# Nanobody variants against an OmpH family protein

The target is an OmpH family outer membrane protein from Catalimonadaceae.

Target sequence: MKRNVLILISAFTLFVGAQAQAQQQKFGFVSTEYVLGQMPEAKSIQSELQAYSRQLQNKIQATVQGFQTQVDAYQKGAATMTEEARTSKEQELQELQQQIQQDQQEAQVNLQRKEAELLQPALDKIQKAIDAVAKENSYTHIFSLDVAGNPILLYVQNEDEADISDLVLKNMGITPTEASGSGSNE

Starting nanobody, numbered sequentially along its chain: QVQLQESGGGLVQAGGSLRLSCTTSGFTFGVRRMSWFRQAPGEEREFVGEIRNNQTITMYADSVKGRFTISRDNAKNTFYLQMNSLKTEDTAVYYCARSLLLLRYPDPAFYGPWGQGTQVTVSS

Predicted structure:
């Protein structure tokens, strides 16, 4: 009889000790890309980027046309040139081709920079909404799903519960038209 | 720079299936979005679908929704386009491309670099 009471008391003590160590962290995450894409600014940003991209391509196209004209002239005139003159001209054309490739790469960087500039006011609105949603729902940490195209969160056990992207949209007065990354959307 | 190689195209009868592969070189872990485009003769490249950087979001053009599935295997640096219930209007050169930009813009001007693509021909 007395041994059974001691066993019950010991089991109770163990359960109490385990509960005292729990400190709750509440993690959420946001897909900034998904939220931005649902904001009304997305269409105007797209239009501005299309115009800017066209401007960059028109400048490059003019240089490419000039290059092609020089290649054609060289091909027609090469038979009457010395070997030294041909080698010199071919090197000149090769350098011009490299410059065009560099200009194309710079255009891509400029387009990315322009998008970042246009997105900044929307990102500020998203940050305010994240702060409000996190405070309202007692999240301790909100992670970005990615940074600069690199995934930050590789695994989330309960994505539906941790993904606050639709709550962020709702806080900004936006009704989601697509499911967030935690839900399947096909 | 990231380099892309499409493969898996061929001739198939209407109603058939094909699986295209896009193998990437360079750093591809964390590439923001990868997309499939297609170009029929005499037409501009059109958006087919994309997979986002978190791998849990896919998006498709209405003309292929329910028939095509995009997937990715980051360990193999490979993206796939599974095409089922193929129609003659799916005949095109298929390209994979990465987005240059953060937001989704289904305009080919915002994607690159472009490979040579892989031909898909659907016979009636």
């Amino acid at each position: 009889m007395k041994r059974n009471v001691l066993i019950l008391i010991s089991a109770f003590t163990l359960f109490v000790g385990a509960q005292a160590q729990a400190q709750q962290q509440k993690f959420g995450f946001v897909s900034t890309e998904y939220v931005l894409g649902q904001m009304p600014e997305a269409k105007s940003i797209q239009s501005e980027l299309q115009a800017y991209s066209r401007q960059l391509q028109n400048k490059i196209q003019a240089t490419v046309q000039g290059f092609q004209t020089q290649v054609d002239a060289y091909q027609k005139g090469a038979a009457t040139m010395t070997e030294e003159a041909r080698t010199s001209k071919e090197q000149e054309l090769q350098e011009l081709q490299q410059q065009i490739q560099q200009d194309q790469q710079e255009a891509q960087v400029n387009l990315q920079r322009k998008e970042a500039e246009l997105l900044q006011p929307a990102l500020d609105k998203i940050q305010k909404a994240i702060d409000a949603v996190a405070k309202e729902n007692s999240y301790t940490h909100i992670f970005s799903l990615d940074v600069a195209g690199n995934p930050i969160l590789l695994y989330v056990q309960n994505e539906d519960e941790a993904d606050i992207s639709d709550l962020v949209l709702k806080n900004m007065g936006i009704t989601p038209t697509e499911a967030s990354g935690s839900g399947s959307n096909e | 720079q990231v380099q892309l190689q499409e493969s898996g195209g061929g001739l198939v009868q209407a109603g058939g299936s094909l699986r295209l592969s896009c193998t990437t070189s360079g750093f591809t872990f964390g590439v923001r979005r990868m997309s499939w485009f297609r170009q029929a003769p005499g037409e501009e490249r059109e958006f087919v679908g994309e997979i986002r950087n978190n791998q849990t979001i896919t998006m498709y053009a209405d003309s292929v929704k329910g028939r095509f599935t995009i997937s990715r295997d980051n360990a193999k640096n490979t993206f796939y386009l599974q095409m089922n219930s193929l129609k003659t209007e799916d005949t095109a050169v298929y390209y994979c491309a990465r987005s240059l930009l953060l937001l989704r813009y289904p305009d080919p001007a915002f994607y690159g670099p472009w490979g040579q693509g892989t031909q898909v021909t659907v016979s009636s």

All structures, and every verdict on whether a mutation strengthens, weakens or preserves binding, are computed rather than measured.

## L101K and R104K

In the binder's CDR3, Leu101 rests against target Leu111, Gln112 and Glu115, while Arg104 has no steady partner. The pair of mutations is predicted to be severely damaging, so the starting design remains the parent. The candidate cannot be placed reliably; burying a charge at 101 is a plausible cause.

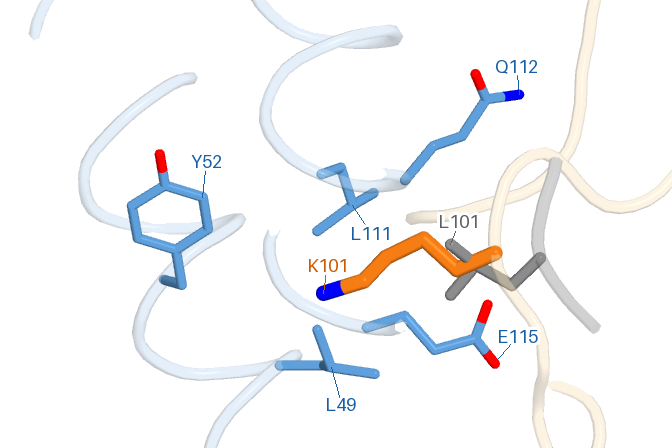
L101K laid onto the parent's pose near target Leu111 and Glu115, with the old side chain gray, the new orange and target residues blue. These views use one predicted model apiece and draw its polar contacts as dashes; some don't hold up in repeat predictions, and the text doesn't count them.

## N53H and Y105N

Binder Asn53 grazes target Glu33 and the Asp146 loop; binder Tyr105 lies on target Gln46 and Leu49 and hydrogen-bonds to Glu115. This candidate is predicted to be tolerated, with no gain, and the parent stays. His53 has no stable contact and Asn105 only brushes Gln46, but new contacts from binder residues 102–104 may compensate.

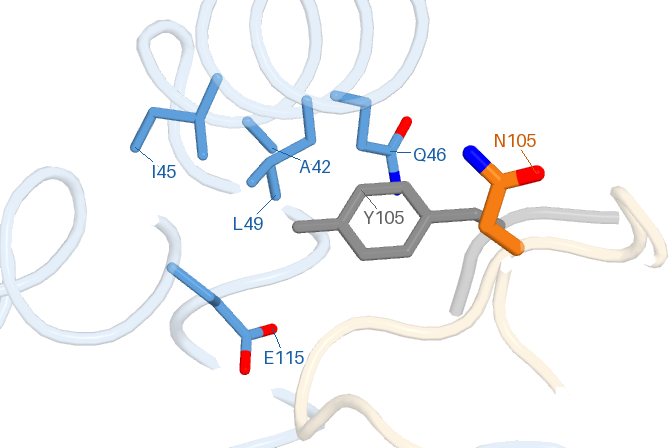
Y105N beside target Gln46, Leu49 and Glu115.

## L101H and F110L

Binder Leu101 and Phe110 both touch target Leu111, and the phenylalanine also covers target Leu49 and Gln50. Replacing both is predicted to be highly damaging. No dependable pose emerges, perhaps because a polar ring and a smaller side chain cover this hydrophobic patch poorly.

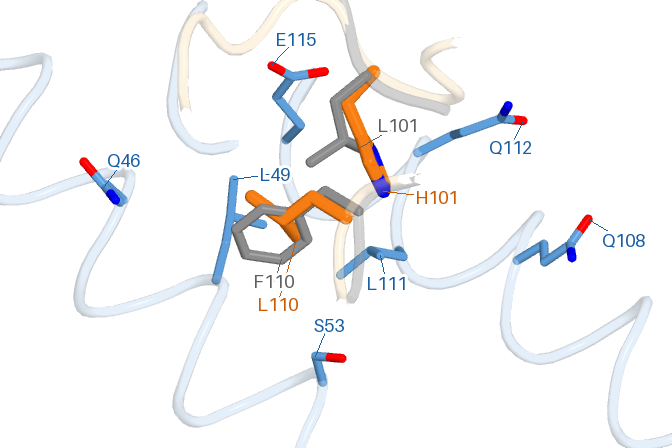
L101H and F110L on the parent's pose, near target Leu49, Leu111 and Glu115.

## F27Y

Phe27, in CDR1, makes no lasting target contact. Adding a hydroxyl is predicted to be damaging. Tyr27 does reach target Pro151, so the contacts leave the loss unexplained.

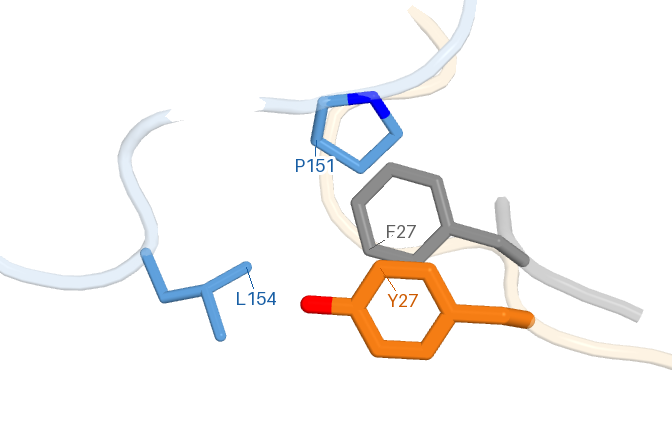
F27Y near target Pro151 and Leu154, with the parent laid onto the new pose.

## T56Y and I57P

In CDR2, Thr56 has no steady partner and Ile57 just reaches target Ser180. Together the mutations are predicted to be advantageous, and the candidate becomes the parent. In a shifted pose, Tyr56 meets target Ser31, Tyr34 and Ser180 and hydrogen-bonds to Asp163, while Pro57 sits against target Glu178. Aromatic packing and a stiffer loop could both contribute.

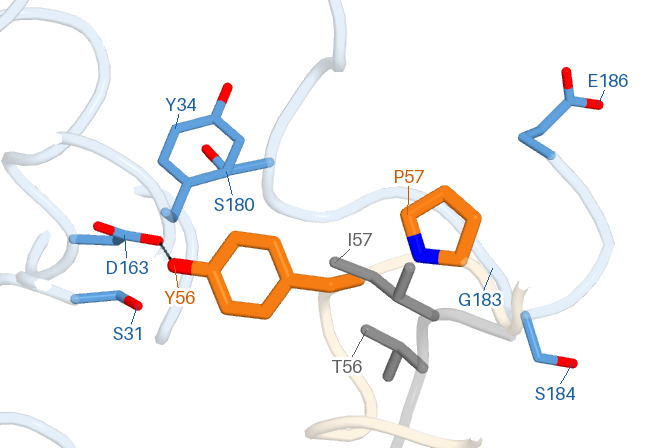
T56Y and I57P near target Tyr34, Asp163 and Ser180, with the previous parent superposed.

## R32F

Binder Arg32 lies against target Pro151 and hydrogen-bonds to the backbone of Gly149 and Leu153. Phenylalanine here is predicted to be damaging. It finds no stable partner, the binder moves, and binder Phe29 and Arg98 lose their hold on the same target loop. Arginine probably helps anchor this edge.

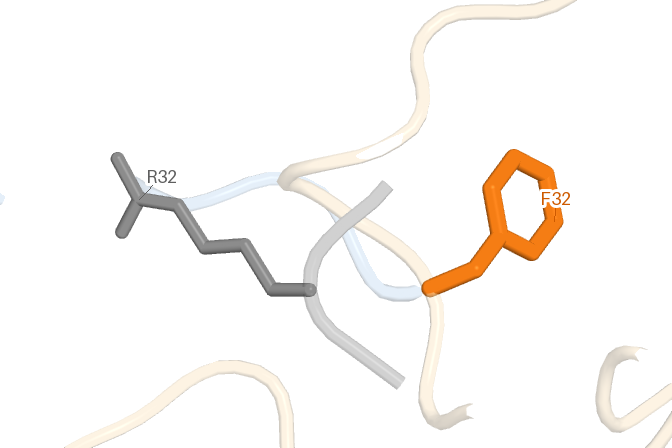
R32F with the parent laid onto the new pose and no target residue close enough to draw.

## Q55D

Binder Gln55 touches target Phe29 and Glu159 and hydrogen-bonds to Asp163 and, backbone to backbone, Gly181. The mutation is predicted to be advantageous and is carried forward. Local contacts do not explain this: Asp55 gives up those interactions and sits near the like-charged Glu159. The benefit may lie elsewhere, as binder Asn53 and Leu103 settle against target Asp146 and Gln46, respectively.

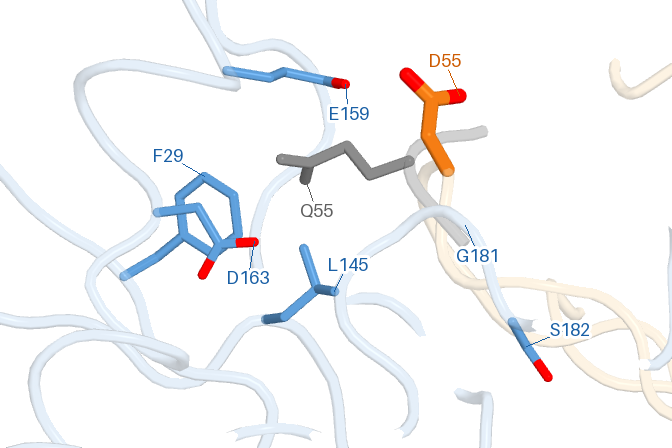
Q55D among target Phe29, Glu159 and Asp163.

## P57N

Binder Pro57 now rests on target Gly181 and Ser182. Exchanging it for asparagine is predicted to be damaging. Asn57 holds no steady contact, and CDR1 loses contacts as the pose changes, suggesting that proline helps shape CDR2.

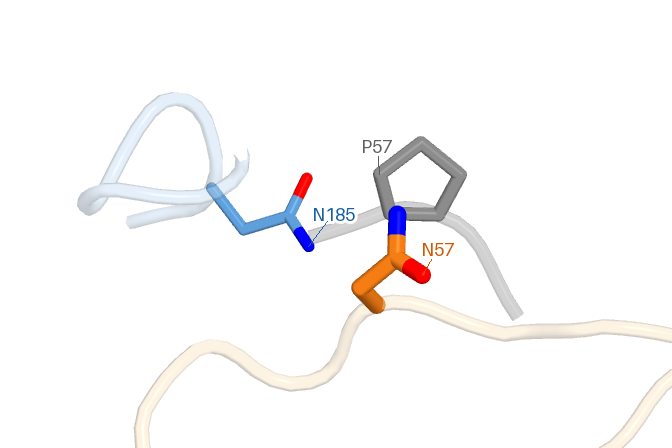
P57N near target Asn185, with the parent superposed.

## N53I, Y56G and T58A

Binder Asn53 engages target Leu145 and Asp146, binder Tyr56 covers target Ser31 and Tyr34, and binder Thr58 skims target Ser184. This candidate is predicted to be strongly damaging. The binder shifts, and none of the new residues keeps a contact. Losing both the ring and CDR2 hydrogen bonds probably matters, though the effects cannot be separated.

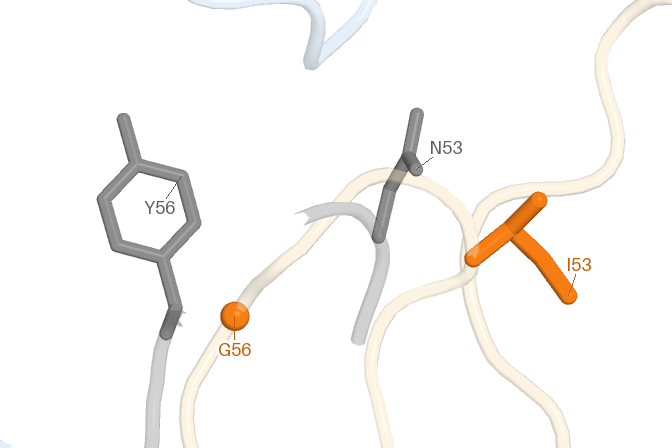
Y56G and N53I with the parent superposed and no target residue near enough to show.

## G30K, R33G and F110R

Binder Gly30 grazes target Pro151, binder Arg33 forms a salt bridge with target Glu33, and binder Phe110 spans target Leu49, Gln50, Ser53 and Leu111. The combination is predicted to be severely damaging. It yields no trustworthy pose; removing a salt bridge and putting charge against leucines are both plausible causes.

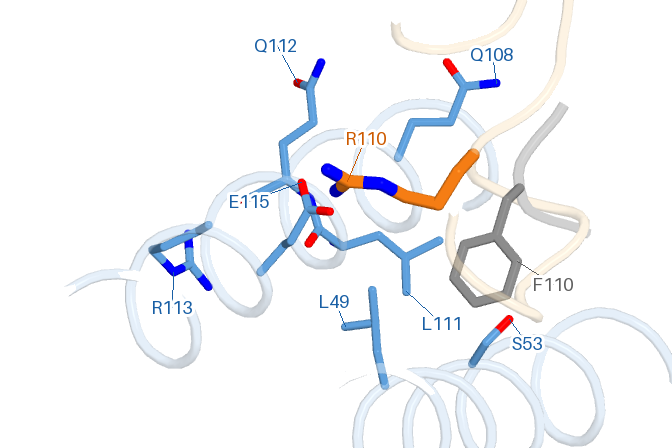
F110R on the parent's pose, near target Leu49 and Leu111.

## R52N, R104Y and Y105L

Binder Arg52 touches target Glu33 and pairs with Glu178. In CDR3, the Arg104 backbone hydrogen-bonds to target Gln46, and Tyr105 to target Glu115. Changing all three is predicted to be very damaging. Tyr104 keeps the backbone bond, Leu105 contacts Gln46 and Gln50 but loses Glu115, and Asn52 scarcely reaches Glu33. Since an earlier candidate tolerated losing Tyr105, the weakened CDR2 contacts may matter more.

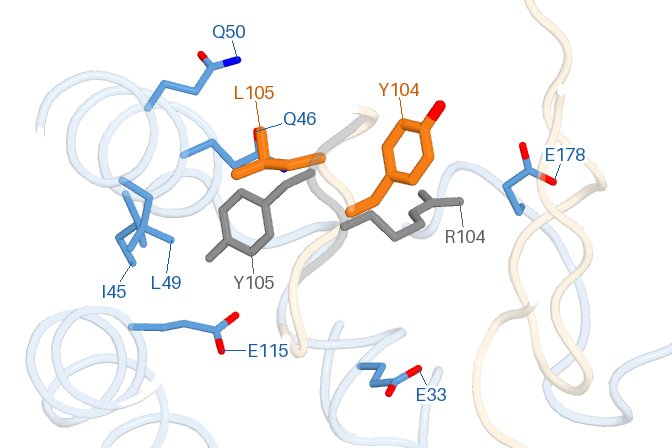
Y105L and R104Y near target Gln46, Gln50 and Glu115.

## R32K, P57N and R104L

Binder Arg32 holds target Gly149 and Pro151, binder Pro57 meets the target's tail, and binder Arg104 bonds to target Gln46. The predicted effect is again of large size, and damaging. In an altered pose, Lys32 and Asn57 make only glancing contacts, and Leu104 no steady one. P57N was unfavorable alone and probably accounts for part of this.

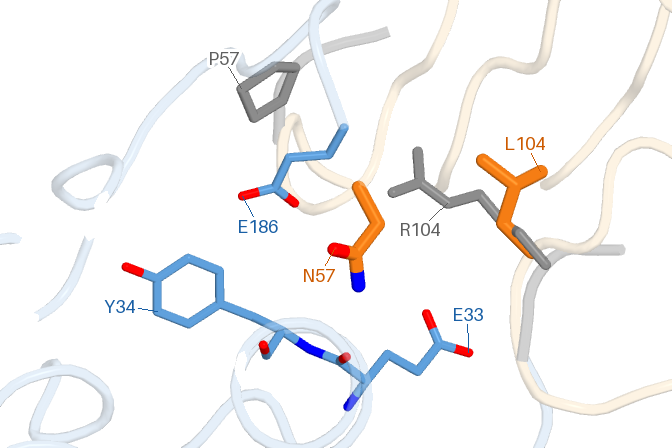
P57N and R104L near target Glu33 and Tyr34, with the parent superposed.

## L100V, R104T and P106S

In CDR3, Leu100 touches target Gln112, the Arg104 backbone bonds to target Gln46, and Pro106 has no regular partner. Predicted to be advantageous, this candidate becomes the parent. Val100 and Thr104 preserve those contacts, and Ser106 lightly touches target Gln50 and the tail. Target Glu33 gains a salt bridge with binder Arg52 and contact with binder Leu102, so the benefit may be indirect.

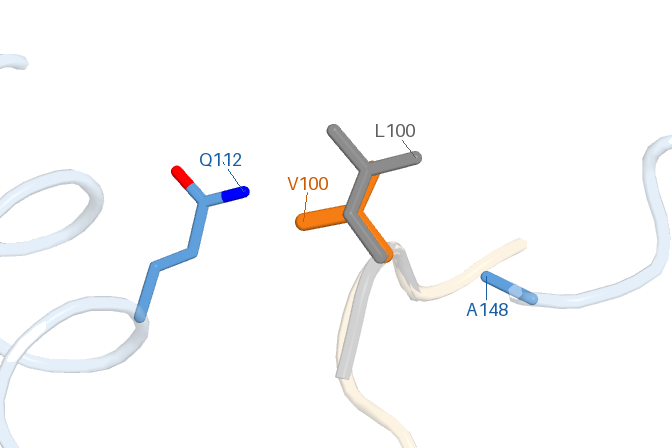
L100V beside target Gln112 and Ala148.

## V100L

Binder Val100, which lies against target Gln112, reverts to leucine. The reversal is predicted to be neutral, and the parent keeps valine. Leucine makes the same contact, suggesting that the preceding gain owes more to R104T, P106S or both.

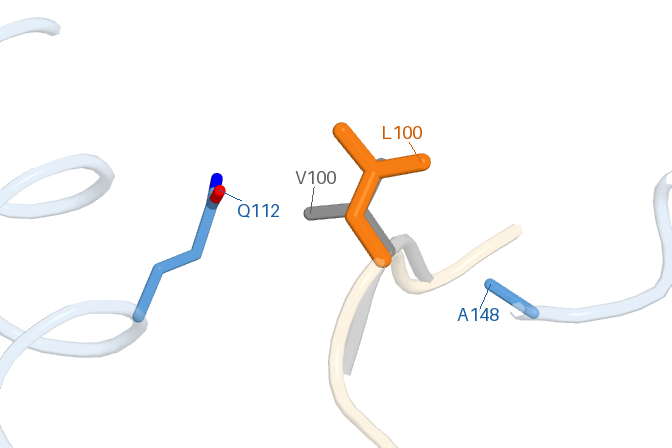
V100L beside target Gln112 and Ala148.

## R32I and L103Y

Binder Arg32 grips the target's Gly149 loop, while binder Leu103 nestles among target Leu36, Ala42, Ile45, Gln46 and Leu119. These mutations are predicted to be heavily damaging. The pose shifts, Ile32 lets go, and Tyr103 meets target Glu33 but loses Ala42, Ile45 and Gln46. The ring may fit this pocket poorly, compounding the loss of arginine.

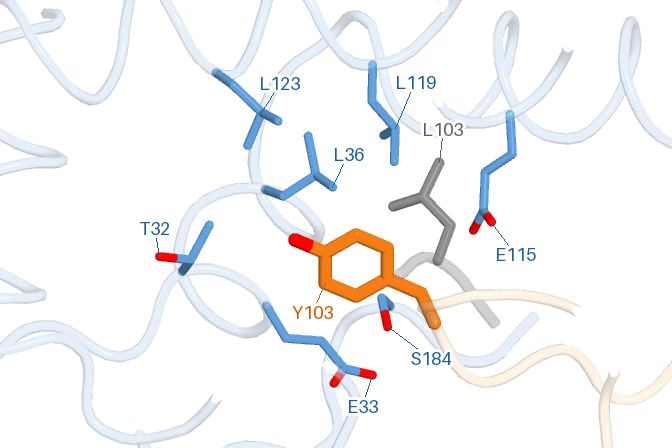
L103Y among target Glu33, Leu36 and Leu119.

## Y56G and L103W

Binder Tyr56 leans on target Tyr34, and binder Leu103 occupies the helical pocket. The prediction is that this pair is severely damaging. There is no reliable pose to inspect, but tryptophan may be too bulky, and glycine cannot replace the aromatic contact.

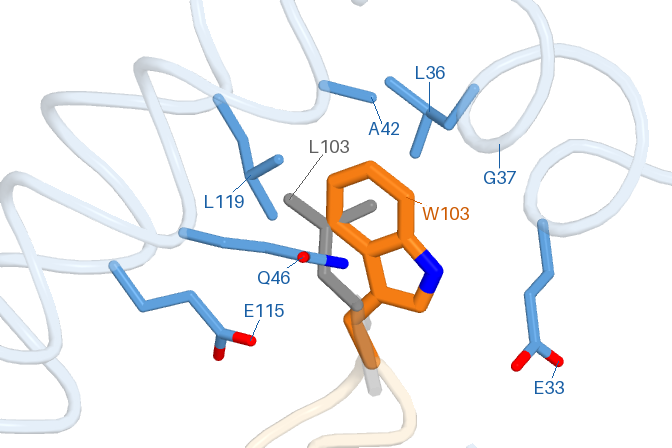
L103W on the parent's pose, near target Leu36, Ala42 and Leu119.

## L103V

Binder Leu103, reaching across the pocket from target Leu119 to Ile45, is now shortened on its own. Valine is predicted to be strongly damaging. It retains target Leu36, Leu119 and the backbone bond to Glu115, but misses Ala42, Ile45 and Gln46. Hydrophobicity alone seems insufficient without leucine's reach and shape.

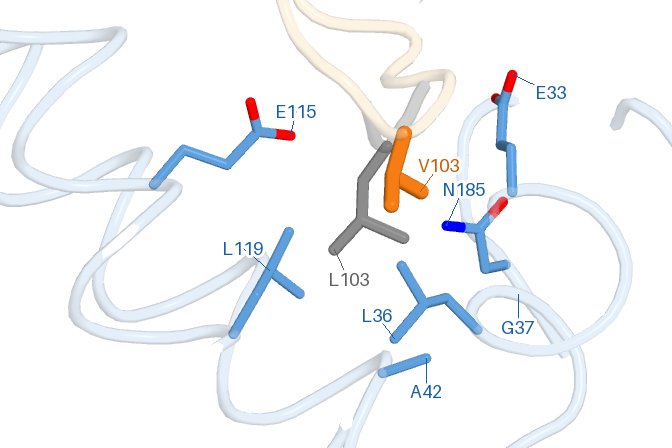
L103V among target Leu36, Ala42 and Leu119.

## The resulting design and what the target wants

The best design carries Q55D, T56Y, I57P, L100V, R104T and P106S. It is predicted to bind far better than the start, with a confidently modelled interface.

Final sequence: QVQLQESGGGLVQAGGSLRLSCTTSGFTFGVRRMSWFRQAPGEEREFVGEIRNNDYPTMYADSVKGRFTISRDNAKNTFYLQMNSLKTEDTAVYYCARSVLLLTYSDPAFYGPWGQGTQVTVSS

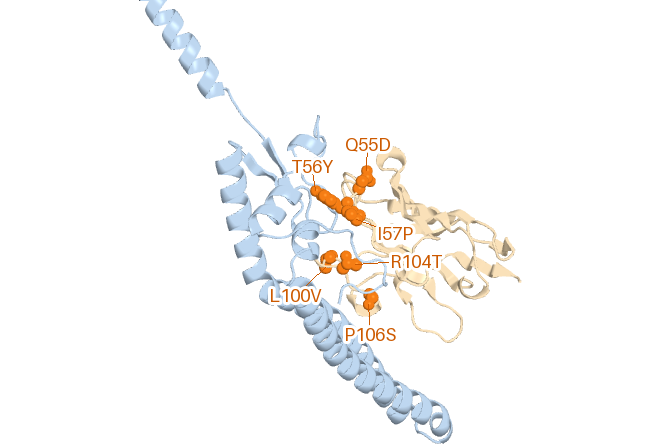
The final complex, with the target pale blue, the binder pale orange and side chains that differ from the start as orange spheres.

The predictions favor a hydrophobic CDR3 against the target's helices. The clearest preference is leucine at binder position 103, in the pocket lined by target Leu36, Ile45 and Leu119, with the backbone of binder residues 102 and 103 bonded to target Glu115. Binder Leu101 and Phe110 also look important, although they were changed only alongside other residues. Position 100 accepts valine or leucine.

Outside CDR3, the predictions favor binder Arg32 against the target's Gly149 loop, aspartate over glutamine at 55, proline at 57 and, less certainly, tyrosine at 56 against target Tyr34. They argue against shortening or enlarging binder Leu103, replacing Arg32 or Pro57, stripping the ring from 56, and introducing charge at 101 or 110.